Substitutions in a minibinder directed at a Thermithiobacillus YfgM family protein

The starting design was a 63-residue minibinder that laid two helices against a largely helical surface of its target, a YfgM family protein from Thermithiobacillus. Every structure and every effect on binding described here was predicted by computation, not measured.

Target sequence (possibly one domain of the protein): MNANLTHGEQMQQAKSFFSRFGRPILAAVLVAALAGAGYWGYKSYRTQQNEKASTLFSQMTQQYEQKNAKSARANAEKLSKDYDGTTYAMLAQLYLARMDVDAGNIAQAAARLAKLKQADLPTGFDRFAALTLARIHLGQGKAADALKDLQSLNPGEFAAEYEELRGDAYLALKRPADARKAYQAALAKLDQNDPYRAIVQLKLDDLGEAA

Starting design: MDEPTREEFIAALEALVGPPKGKESAQGAVRKLYRQILDAYPDDDDDDDEEELEAFLERVRRA

Computed backbone of the complex, before any changes:
């Protein structure tokens, strides 16, 4: 006598097995579908936003090159406001800083550059912004602020330029011994074949006070 | 992938460099930033990069 399950018992075991494993499988498929739909929706939104920002940026740069500062500024401000978080919005801030300098609004340009030191740009743009900010502060007679601008970031490949500008700031503060040390540090960081060694050496020679 | 082109970064650098006050002290930094843009956003024409950099520096110097 073989103890076989009845047809109803085989159907009941199949239904129980399906309900035990089918529900987790359906839940997993649903979660994956929702995650996929969410990813596609996010990606589509990001792509559309960047395309709009790219188009507006092209218009802004054309207007800037045509010397239409009023329209270029309006579009750059729209980029910064409406497309915040895109790299285009960050580049628009660089154009705004330039246009502020051109219009004589030096303090406003400095404020924009100070915010860009932490931007999501290629690593070098943040350090270059710090150099530019320091040059602006030196031009305003704010040499102590220029020294502060150069302290906030590791200079990376800009180490020689940082030290040269520190030398310029020390000289403006009437601290020639510190300026000499900074210019010497700049020379030590320049490759022997760098054509700009002569510029730094000339500044060092102009101090006239050999150690 | 949704980033500015190499040319758009270079245009932003050119705008930022601006008129000539302090221009000579910035030349080394401009060269270094230009090269960092090229390294971060390579294209197929790497052989032209140094000629393009020198043309850029000449344009900035004369501006």
């Amino acid at each position: 006598m073989n103890a076989n399950l009845t047809h109803g018992e085989q159907m009941q075991q199949a239904k129980s097995f399906f309900s035990r494993f089918g529900r987790p499988i359906l839940a997993a498929v649903l979660v994956a579908a929702l995650a996929g739909a969410g990813y596609w929706g996010y990606k589509s939104y990001r792509t559309q936003q960047n395309e709009k920002a790219s188009t507006l940026f092209s218009q802004m740069t054309q207007q800037y090159e045509q010397k239409n500062a009023k329209s270029a500024r309006a579009n750059a401000e729209k980029l910064s406001k409406d497309y915040d978080g895109t790299t285009y919005a960050m580049l628009a801030q660089l154009y705004l800083a330039r246009m502020d300098v051109d219009a004589g609004n030096i303090a406003q340009a400095a404020a924009r550059l100070a915010k860009l030191k932490q931007a999501d740009l290629p690593t070098g743009f943040d350090r270059f912004a710090a150099l530019t900010l320091a040059r602006i502060h030196l031009g305003q007679g704010k040499a102590a602020d220029a020294l502060k601008d150069l302290q906030s970031l590791n200079p990376g490949e800009f180490a020689a330029e940082y030290e040269e500008l520190r030398g310029d700031a020390y000289l403006a503060l009437k601290r020639p011994a510190d300026a000499r040390k900074a210019y010497q540090a700049a020379l030590a960081k320049l490759d022997q074949n760098d054509p700009y060694r002569a510029i730094v050496q000339l500044k060092l020679d102009d101090l006239g006070e050999a150690a | 992938m949704d980033e500015p082109t190499r040319e758009e970064f270079i245009a932003a650098l050119e705008a930022l460099v601006g008129p000539p006050k302090g221009k000579e002290s910035a030349q080394g930094a401009v060269r270094k930033l230009y090269r960092q843009i090229l390294d971060a956003y390579p294209d197929d024409d790497d052989d032209d990069d140094e000629e393009e950099l020198e043309a850029f520096l000449e344009r900035v110097r004369r501006a």

Near the binder's N terminus, Pro4 and the helix 1 residues Phe9 and Ala12 gathered around target Leu91, while Glu8 lay against target Phe57 and Tyr88. Binder Leu13, Leu16 and Val17 of helix 1, with Ala29, Val30 and Leu33 of helix 2, surrounded target Phe128. Helix 2 also covered target Phe125 and Phe158, and its Lys32 formed a salt bridge with target Glu161. Each round modified the best design so far, called the working design, and was judged against it.

Round 1. E24Y left predicted affinity about the same. In helix 2, the glutamate had rested against target Ile199, whereas the tyrosine lay against target Arg135, Leu138 and Asp168. Binder Ala26 and Tyr41 picked up contacts with target Arg135 and Thr123, respectively, but binder Gln36 lost its hydrogen bond to the backbone of target Gly124. These gains and losses may have offset one another, and the substitution was not kept.

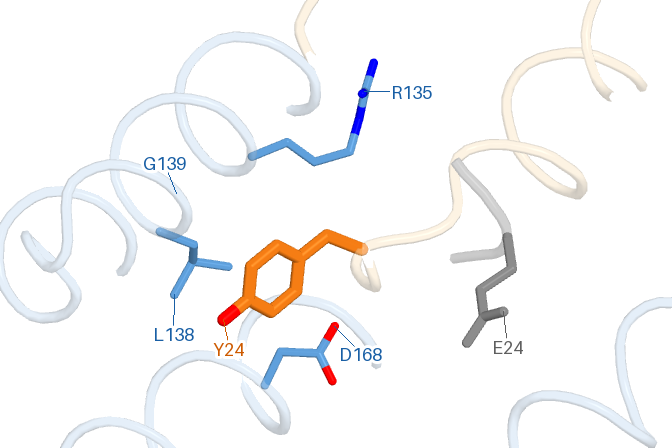
E24Y near target Arg135, Leu138 and Asp168, with the old binder overlaid on the new pose, the old side chain in gray, the new one in orange and target residues in blue. Throughout, dashed lines are the polar contacts of just the one model drawn; some don't hold up in repeat predictions, and the text doesn't count them.

Round 2. With A12W, the design ranked far worse. The small helix 1 alanine had sat directly against target Leu91, and the tryptophan variant could not be placed reliably on the target. A likely explanation is that the helix approached too closely here to admit an indole ring in place of a methyl group. Ala12 was retained.

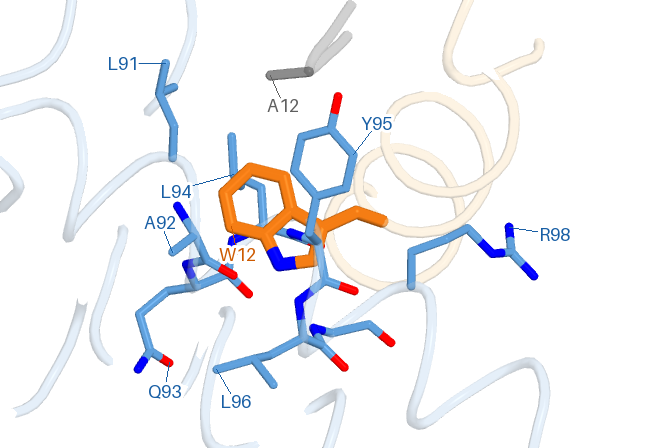
A12W, overlaid on the earlier design's pose, with target residues including Leu91, Leu94, Tyr95 and Arg98.

Round 3. V30A raised predicted affinity. This helix 2 position touched target Phe128 both as valine and as alanine, and the new contact arose elsewhere, as a hydrogen bond from the backbone of binder Gly18 to target Arg98. Trimming the branched side chain may have let the helices settle more comfortably around the phenyl ring, and alanine also favors a helix more than valine does. The variant became the working design.

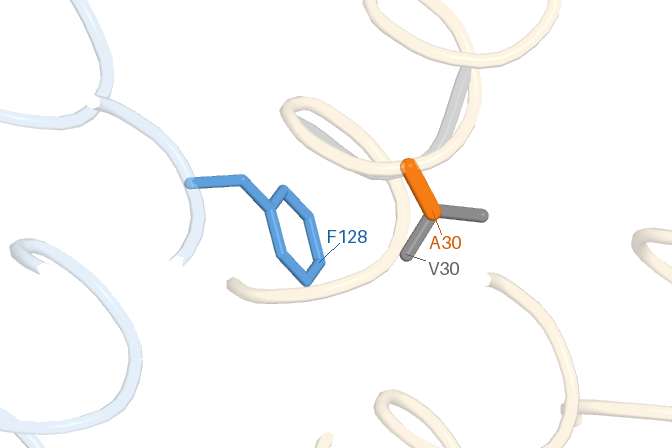
V30A beside target Phe128.

Round 4. E3V + P19W made no appreciable difference to computed binding. Binder position 3, in the N-terminal loop, only grazed target Tyr88 with either side chain. In helix 1, Pro19 had scarcely reached target Arg98, while the tryptophan spread over Arg98, Val101, Thr132 and Ile136. The backbone hydrogen bond to target Arg98 passed from binder Gly18 to Ala15, and binder Leu33 reached target Thr123. Covering more surface thus brought no net benefit in this pairing, and neither substitution was carried forward.

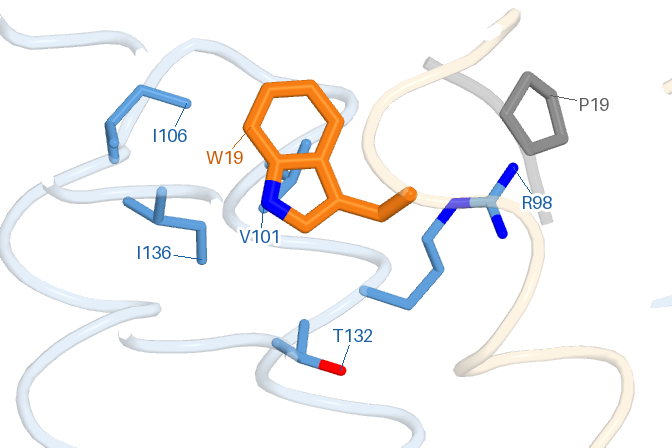
P19W with target Arg98, Val101, Thr132 and Ile136, the old binder overlaid on the new pose.

Round 5. Computed binding went down sharply with E8F + K32M. Binder Glu8 had contacted target Phe57 and hydrogen-bonded to Tyr88. Binder Lys32 had lain along target Phe158, bonded to the backbone of Glu157 and paired with Glu161. Neither hydrophobic replacement could supply those polar interactions, but the variant gave no dependable model of the complex, and the damage could not be assigned to either substitution. Both were discarded.

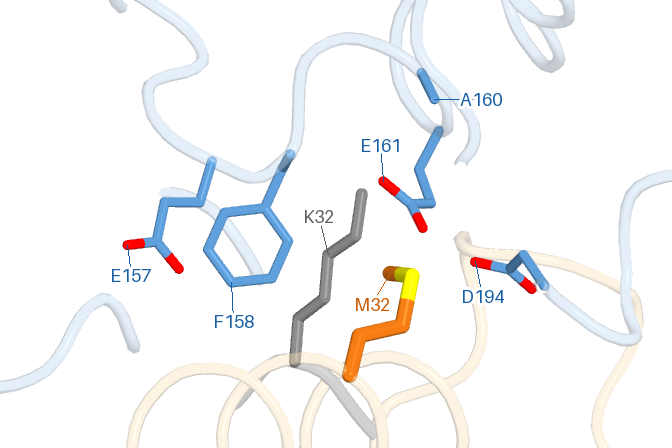
K32M, overlaid on the earlier design's pose, with target Glu157, Phe158 and Glu161.

Round 6. P19V ranked better than the working design. Where proline had only skimmed target Arg98, valine nestled against Arg98, Val101 and Thr132. The backbone hydrogen bond to target Arg98 again moved from binder Gly18 to Ala15, binder Pro20 met target Arg135, and binder Glu8 lost its packing against target Tyr88. A compact nonpolar side chain plausibly suited this patch of methyl groups and the aliphatic stem of an arginine. Removing a proline may also have relaxed the helix. Val19 was carried forward with Ala30.

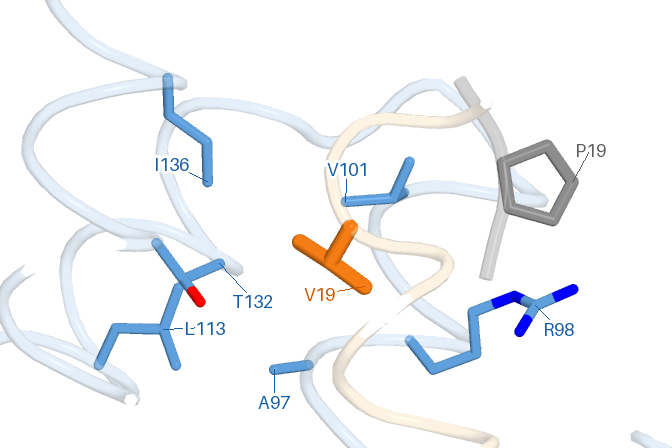
P19V with target Ala97, Arg98, Val101 and Thr132, the old binder overlaid on the new pose.

Round 7. A12W + G18D caused a large fall in predicted affinity. Within helix 1, Ala12 had been touching target Leu91 and Phe125, and Gly18 had been at the edge of contact with target Arg98. No credible bound arrangement emerged for the variant, so any attraction between the aspartate and that arginine could not be assessed. Since A12W alone had been similarly damaging in round 2, crowding by the tryptophan was probably enough to explain the result. The pair was dropped.

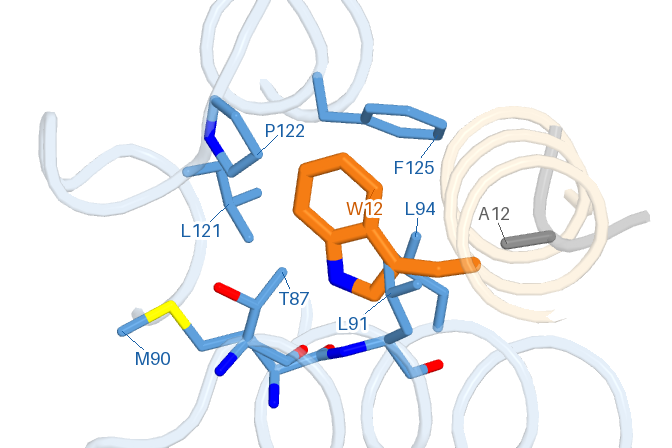
A12W, overlaid on the earlier design's pose, with target Thr87, Leu91, Pro122 and Phe125.

Round 8. After A63L, the ranking was essentially unchanged. The binder's C-terminal residue made no lasting contact with the target as either alanine or leucine, so the added hydrophobic surface had no evident partner there. A hydrogen bond appeared elsewhere, between binder Ser25 and target Arg135, without a discernible benefit. The working design kept Ala63.

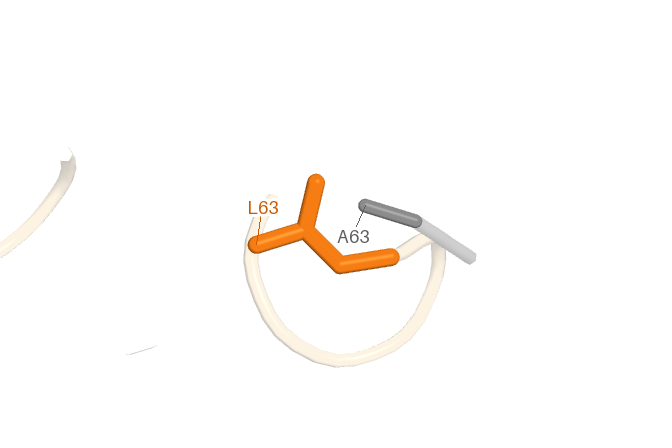
A63L, with no target residue near enough to be drawn.

Round 9. Predicted affinity held steady with Q36R. The helix 2 glutamine had hydrogen-bonded to target Glu157 and the backbone of Gly124 while leaning on Phe158. Arginine instead formed a salt bridge with target Glu157 and a hydrogen bond to the backbone of Thr123. One polar arrangement apparently replaced another of similar worth along these target loops, so the substitution was not adopted.

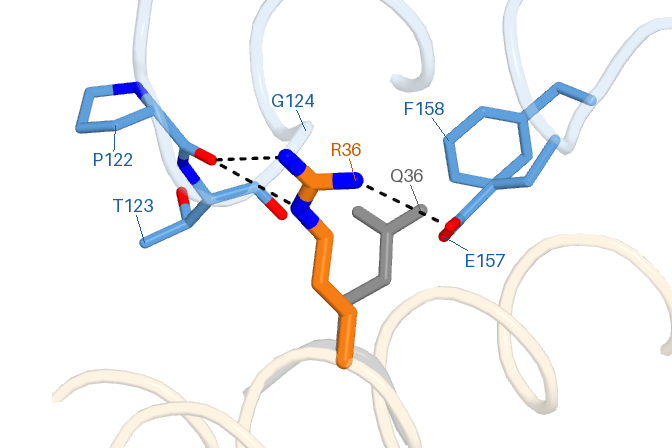
Q36R among target Thr123, Gly124, Glu157 and Phe158.

Round 10. E3Q + A26G ranked about level with the working design. In the binder's N-terminal loop, glutamine preserved the backbone hydrogen bond that Glu3 had been making to target Tyr88 and added a hydrogen bond to Thr87. In helix 2, position 26 remained only marginally in contact with target Phe128 and Arg135. The new bond may have been worth little in competition with water, or glycine's flexibility may have cancelled a gain. Neither substitution was kept.

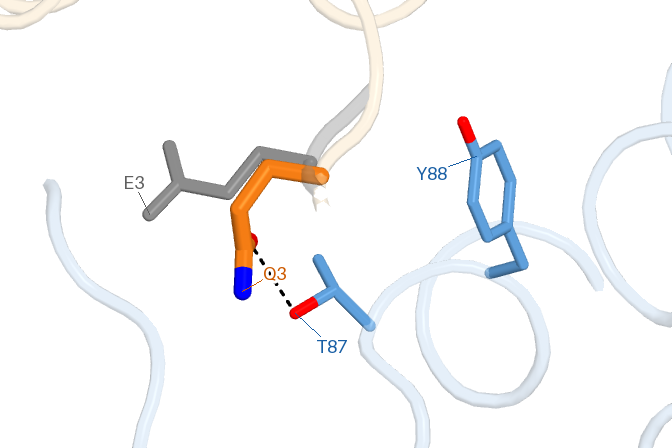
E3Q beside target Thr87 and Tyr88.

Round 11. With V19Y + Q36E, computed binding went down. The tyrosine kept valine's contact with target Val101 and reached Ile136, but gave up Arg98 and Thr132. Glutamate at binder position 36 lost the hydrogen bonds to target Gly124 and Glu157 and hardly met Phe158, and binder Ala29 lost contact with target Glu161. A carboxylate cannot donate hydrogen bonds as an amide does and may have been repelled by target Glu157. Either substitution could therefore have contributed, and both were rejected.

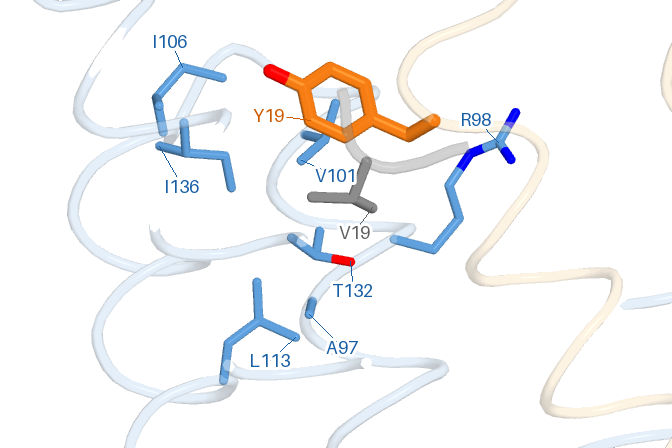
V19Y with target Arg98, Val101, Thr132 and Ile136.

Round 12. D2R had no clear effect on predicted affinity. Like the aspartate, the arginine in the binder's N-terminal loop touched target Asn50, and its longer chain also extended to Ser54. Binder Glu8 regained its packing against target Tyr88. Tolerance of a charge reversal suggested that this peripheral position contributed little, and Asp2 stayed.

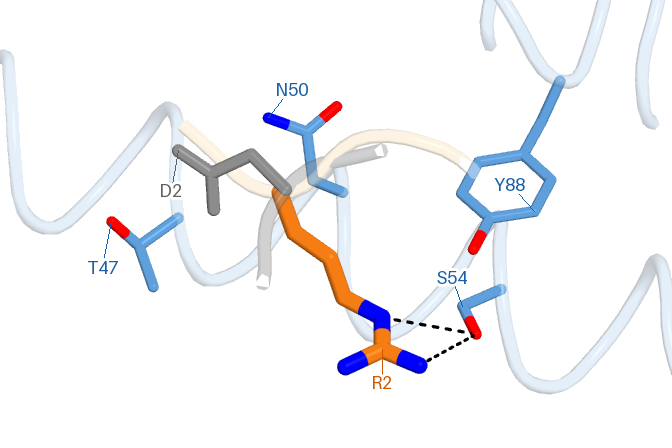
D2R near target Thr47, Asn50, Ser54 and Tyr88.

Round 13. V19Y on its own ranked worse. As in round 11, the ring contacted target Val101 and Ile136 at the expense of Arg98 and Thr132. At target Tyr88, binder Glu8 gained packing while binder Glu3 lost its backbone hydrogen bond. The tyrosine was thus sufficient for a decline, leaving the cost of Q36E unresolved. Size alone seemed an inadequate explanation, because the larger tryptophan had been tolerated in round 4, although there it was paired with E3V and compared with proline. Losing target Arg98 and Thr132, which both valine and tryptophan engaged, may have mattered more. Val19 remained.

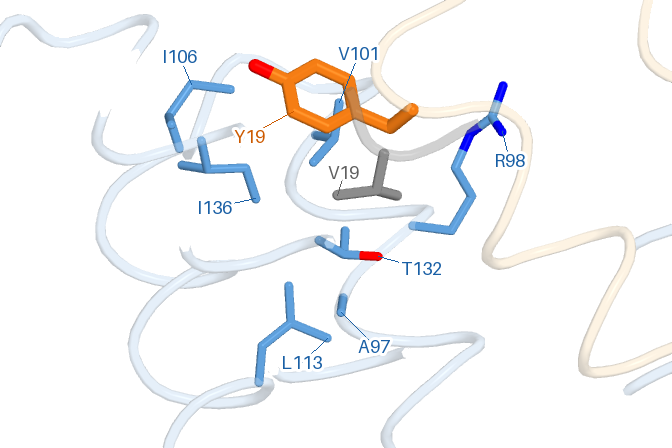
V19Y with target Ala97, Arg98, Val101, Thr132 and Ile136.

Round 14. E24W neither raised nor lowered computed binding appreciably. The helix 2 glutamate had only brushed target Ile199, whereas tryptophan lay against both Ile199 and Lys203. As with tyrosine in round 1, an aromatic ring here found additional contacts without improving the ranking, perhaps because they lay at the rim of the interface. The working design was left as it was.

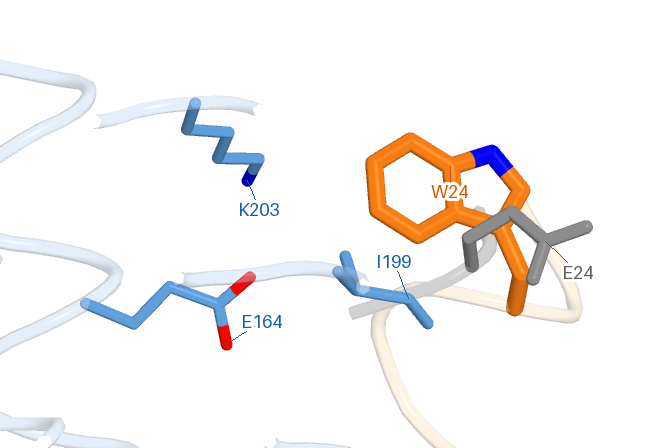
E24W near target Glu164, Ile199 and Lys203.

Round 15. Predicted affinity rose with P20S + G28P. Serine maintained the contact that the helix 1 proline had made with target Arg135. In helix 2, the new proline rested against target Glu161 and Tyr196, which glycine had hardly reached. Binder Leu16 also gained contact with target Phe125, and binder Val19 with target Ala97. The proline ring may have filled a gap and stiffened the early part of helix 2, while serine may have freed helix 1 to seat more closely. Neither was tested alone, so the credit belonged to the pair, and both entered the working design.

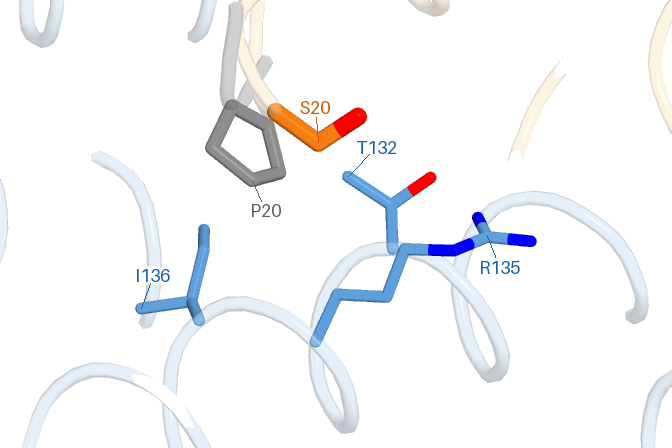
P20S beside target Thr132, Arg135 and Ile136.

Round 16. V19Q sent computed binding down steeply. Glutamine still touched target Ala97, Arg98 and Val101 and made a hydrogen bond to the backbone of Leu94, but it lost valine's contact with Thr132. Elsewhere, binder Glu8 gained a hydrogen bond to target Tyr88, and binder Gln36 lost contact with target Thr123. Drawing a polar amide out of water into a largely nonpolar patch probably cost more than the new bonds returned, although the contacts alone did not account for so large a fall. Valine was retained.

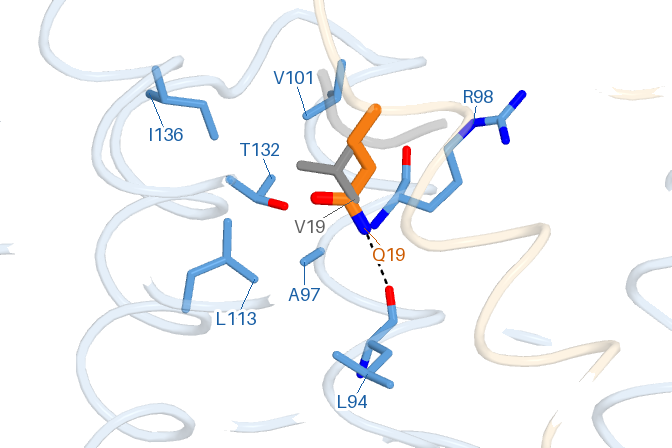
V19Q among target Leu94, Ala97, Arg98, Val101 and Thr132.

Round 17. K32L ranked about the same as the working design. Leucine at this helix 2 position stayed against target Phe158 but gave up the salt bridge with Glu161 and the hydrogen bond to the Glu157 backbone. Binder Ala29 also lost contact with target Glu161. The lysine's polar interactions therefore appeared replaceable, perhaps because nonpolar contact with the ring compensated. This cast suspicion on E8F in round 5, though that round had used methionine and an earlier design. Lys32 was kept.

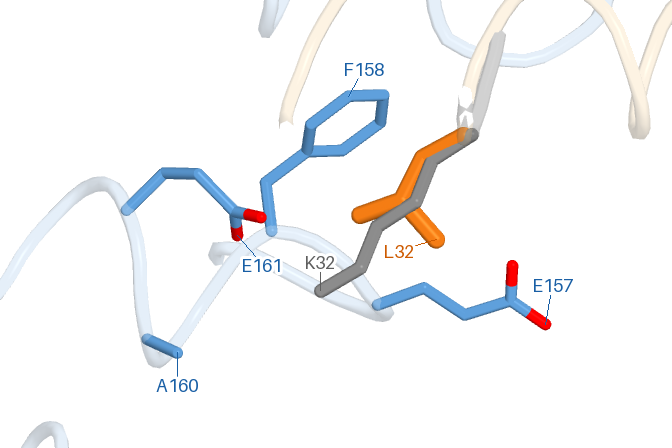
K32L beside target Glu157, Phe158, Ala160 and Glu161.

Round 18. L33W lowered predicted affinity. The helix 2 leucine had fitted among target Thr123, Gly124, Phe125, Phe128 and Phe158. Tryptophan retained most of these neighbors and hydrogen-bonded to the Thr123 backbone. Binder Glu8 and Ala11 gained hydrogen bonds to target Tyr88 and Tyr95, respectively, and binder Val19 reached target Ile136. However, binder Leu13 and Ile37 both came away from target Phe125, and binder Ser20 from target Arg135. The bulky ring seemed to disturb the surrounding hydrophobic packing, and it was not adopted.

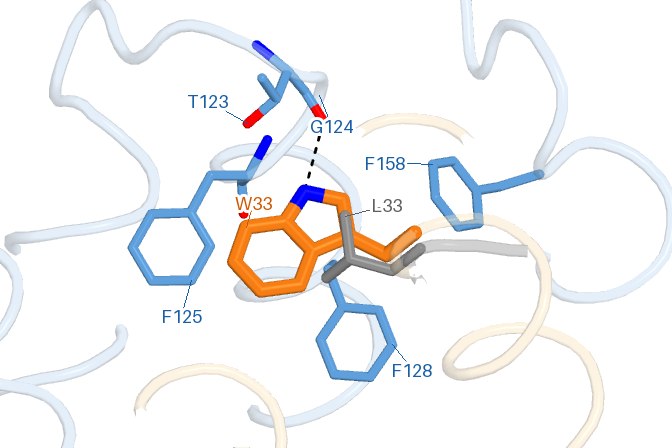
L33W among target Thr123, Gly124, Phe125, Phe128 and Phe158.

The best design overall was the one from round 15, carrying P19V + P20S + G28P + V30A. It ranked far better than the starting design, and its interface was predicted with confidence.

Final design: MDEPTREEFIAALEALVGVSKGKESAQPAARKLYRQILDAYPDDDDDDDEEELEAFLERVRRA

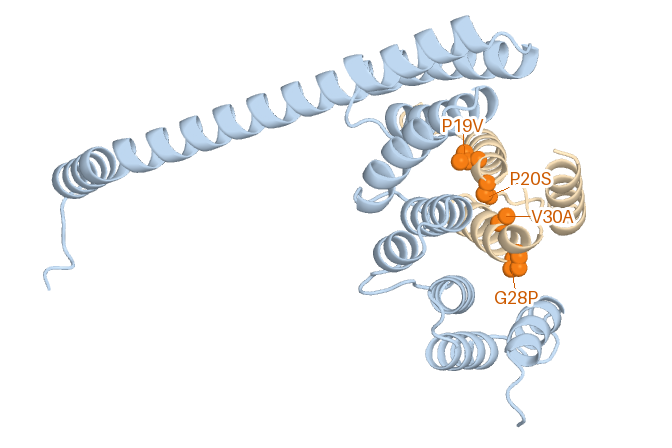
The whole final complex, with the target in pale blue, the binder in pale orange and the side chains that differ from the start as orange spheres.

Taken together, the predictions favored a binder that fitted closely around target Phe125, Phe128 and Phe158 with aliphatic side chains. Binder Leu13, Leu16, Val17, Ala29, Ala30, Leu33 and Ile37 formed this core, and Pro4, Phe9 and Ala12 extended it over target Leu91, although most of these positions were never varied. Where size was tested in this region, the smaller residue was preferred: alanine over tryptophan at 12, alanine over valine at 30, and leucine over tryptophan at 33. Binder position 19 did best with compact, nonpolar valine facing target Ala97, Arg98, Val101 and Thr132. Ser20 and Pro28 were favored as a pair, with the proline against target Glu161 and Tyr196.

Binder position 32 accepted lysine or leucine beside target Phe158, and position 36 accepted glutamine or arginine, both hydrogen-bond donors, beside target Glu157. The substitutions tried at binder positions 2, 3, 24, 26 and 63 brought no evident gain. The predictions argued against tryptophan at 12 or 33, tyrosine and especially glutamine at 19, and the combination E8F + K32M. In general, they favored modest side chains that preserved the hydrophobic fit over larger ones that merely reached more of the target.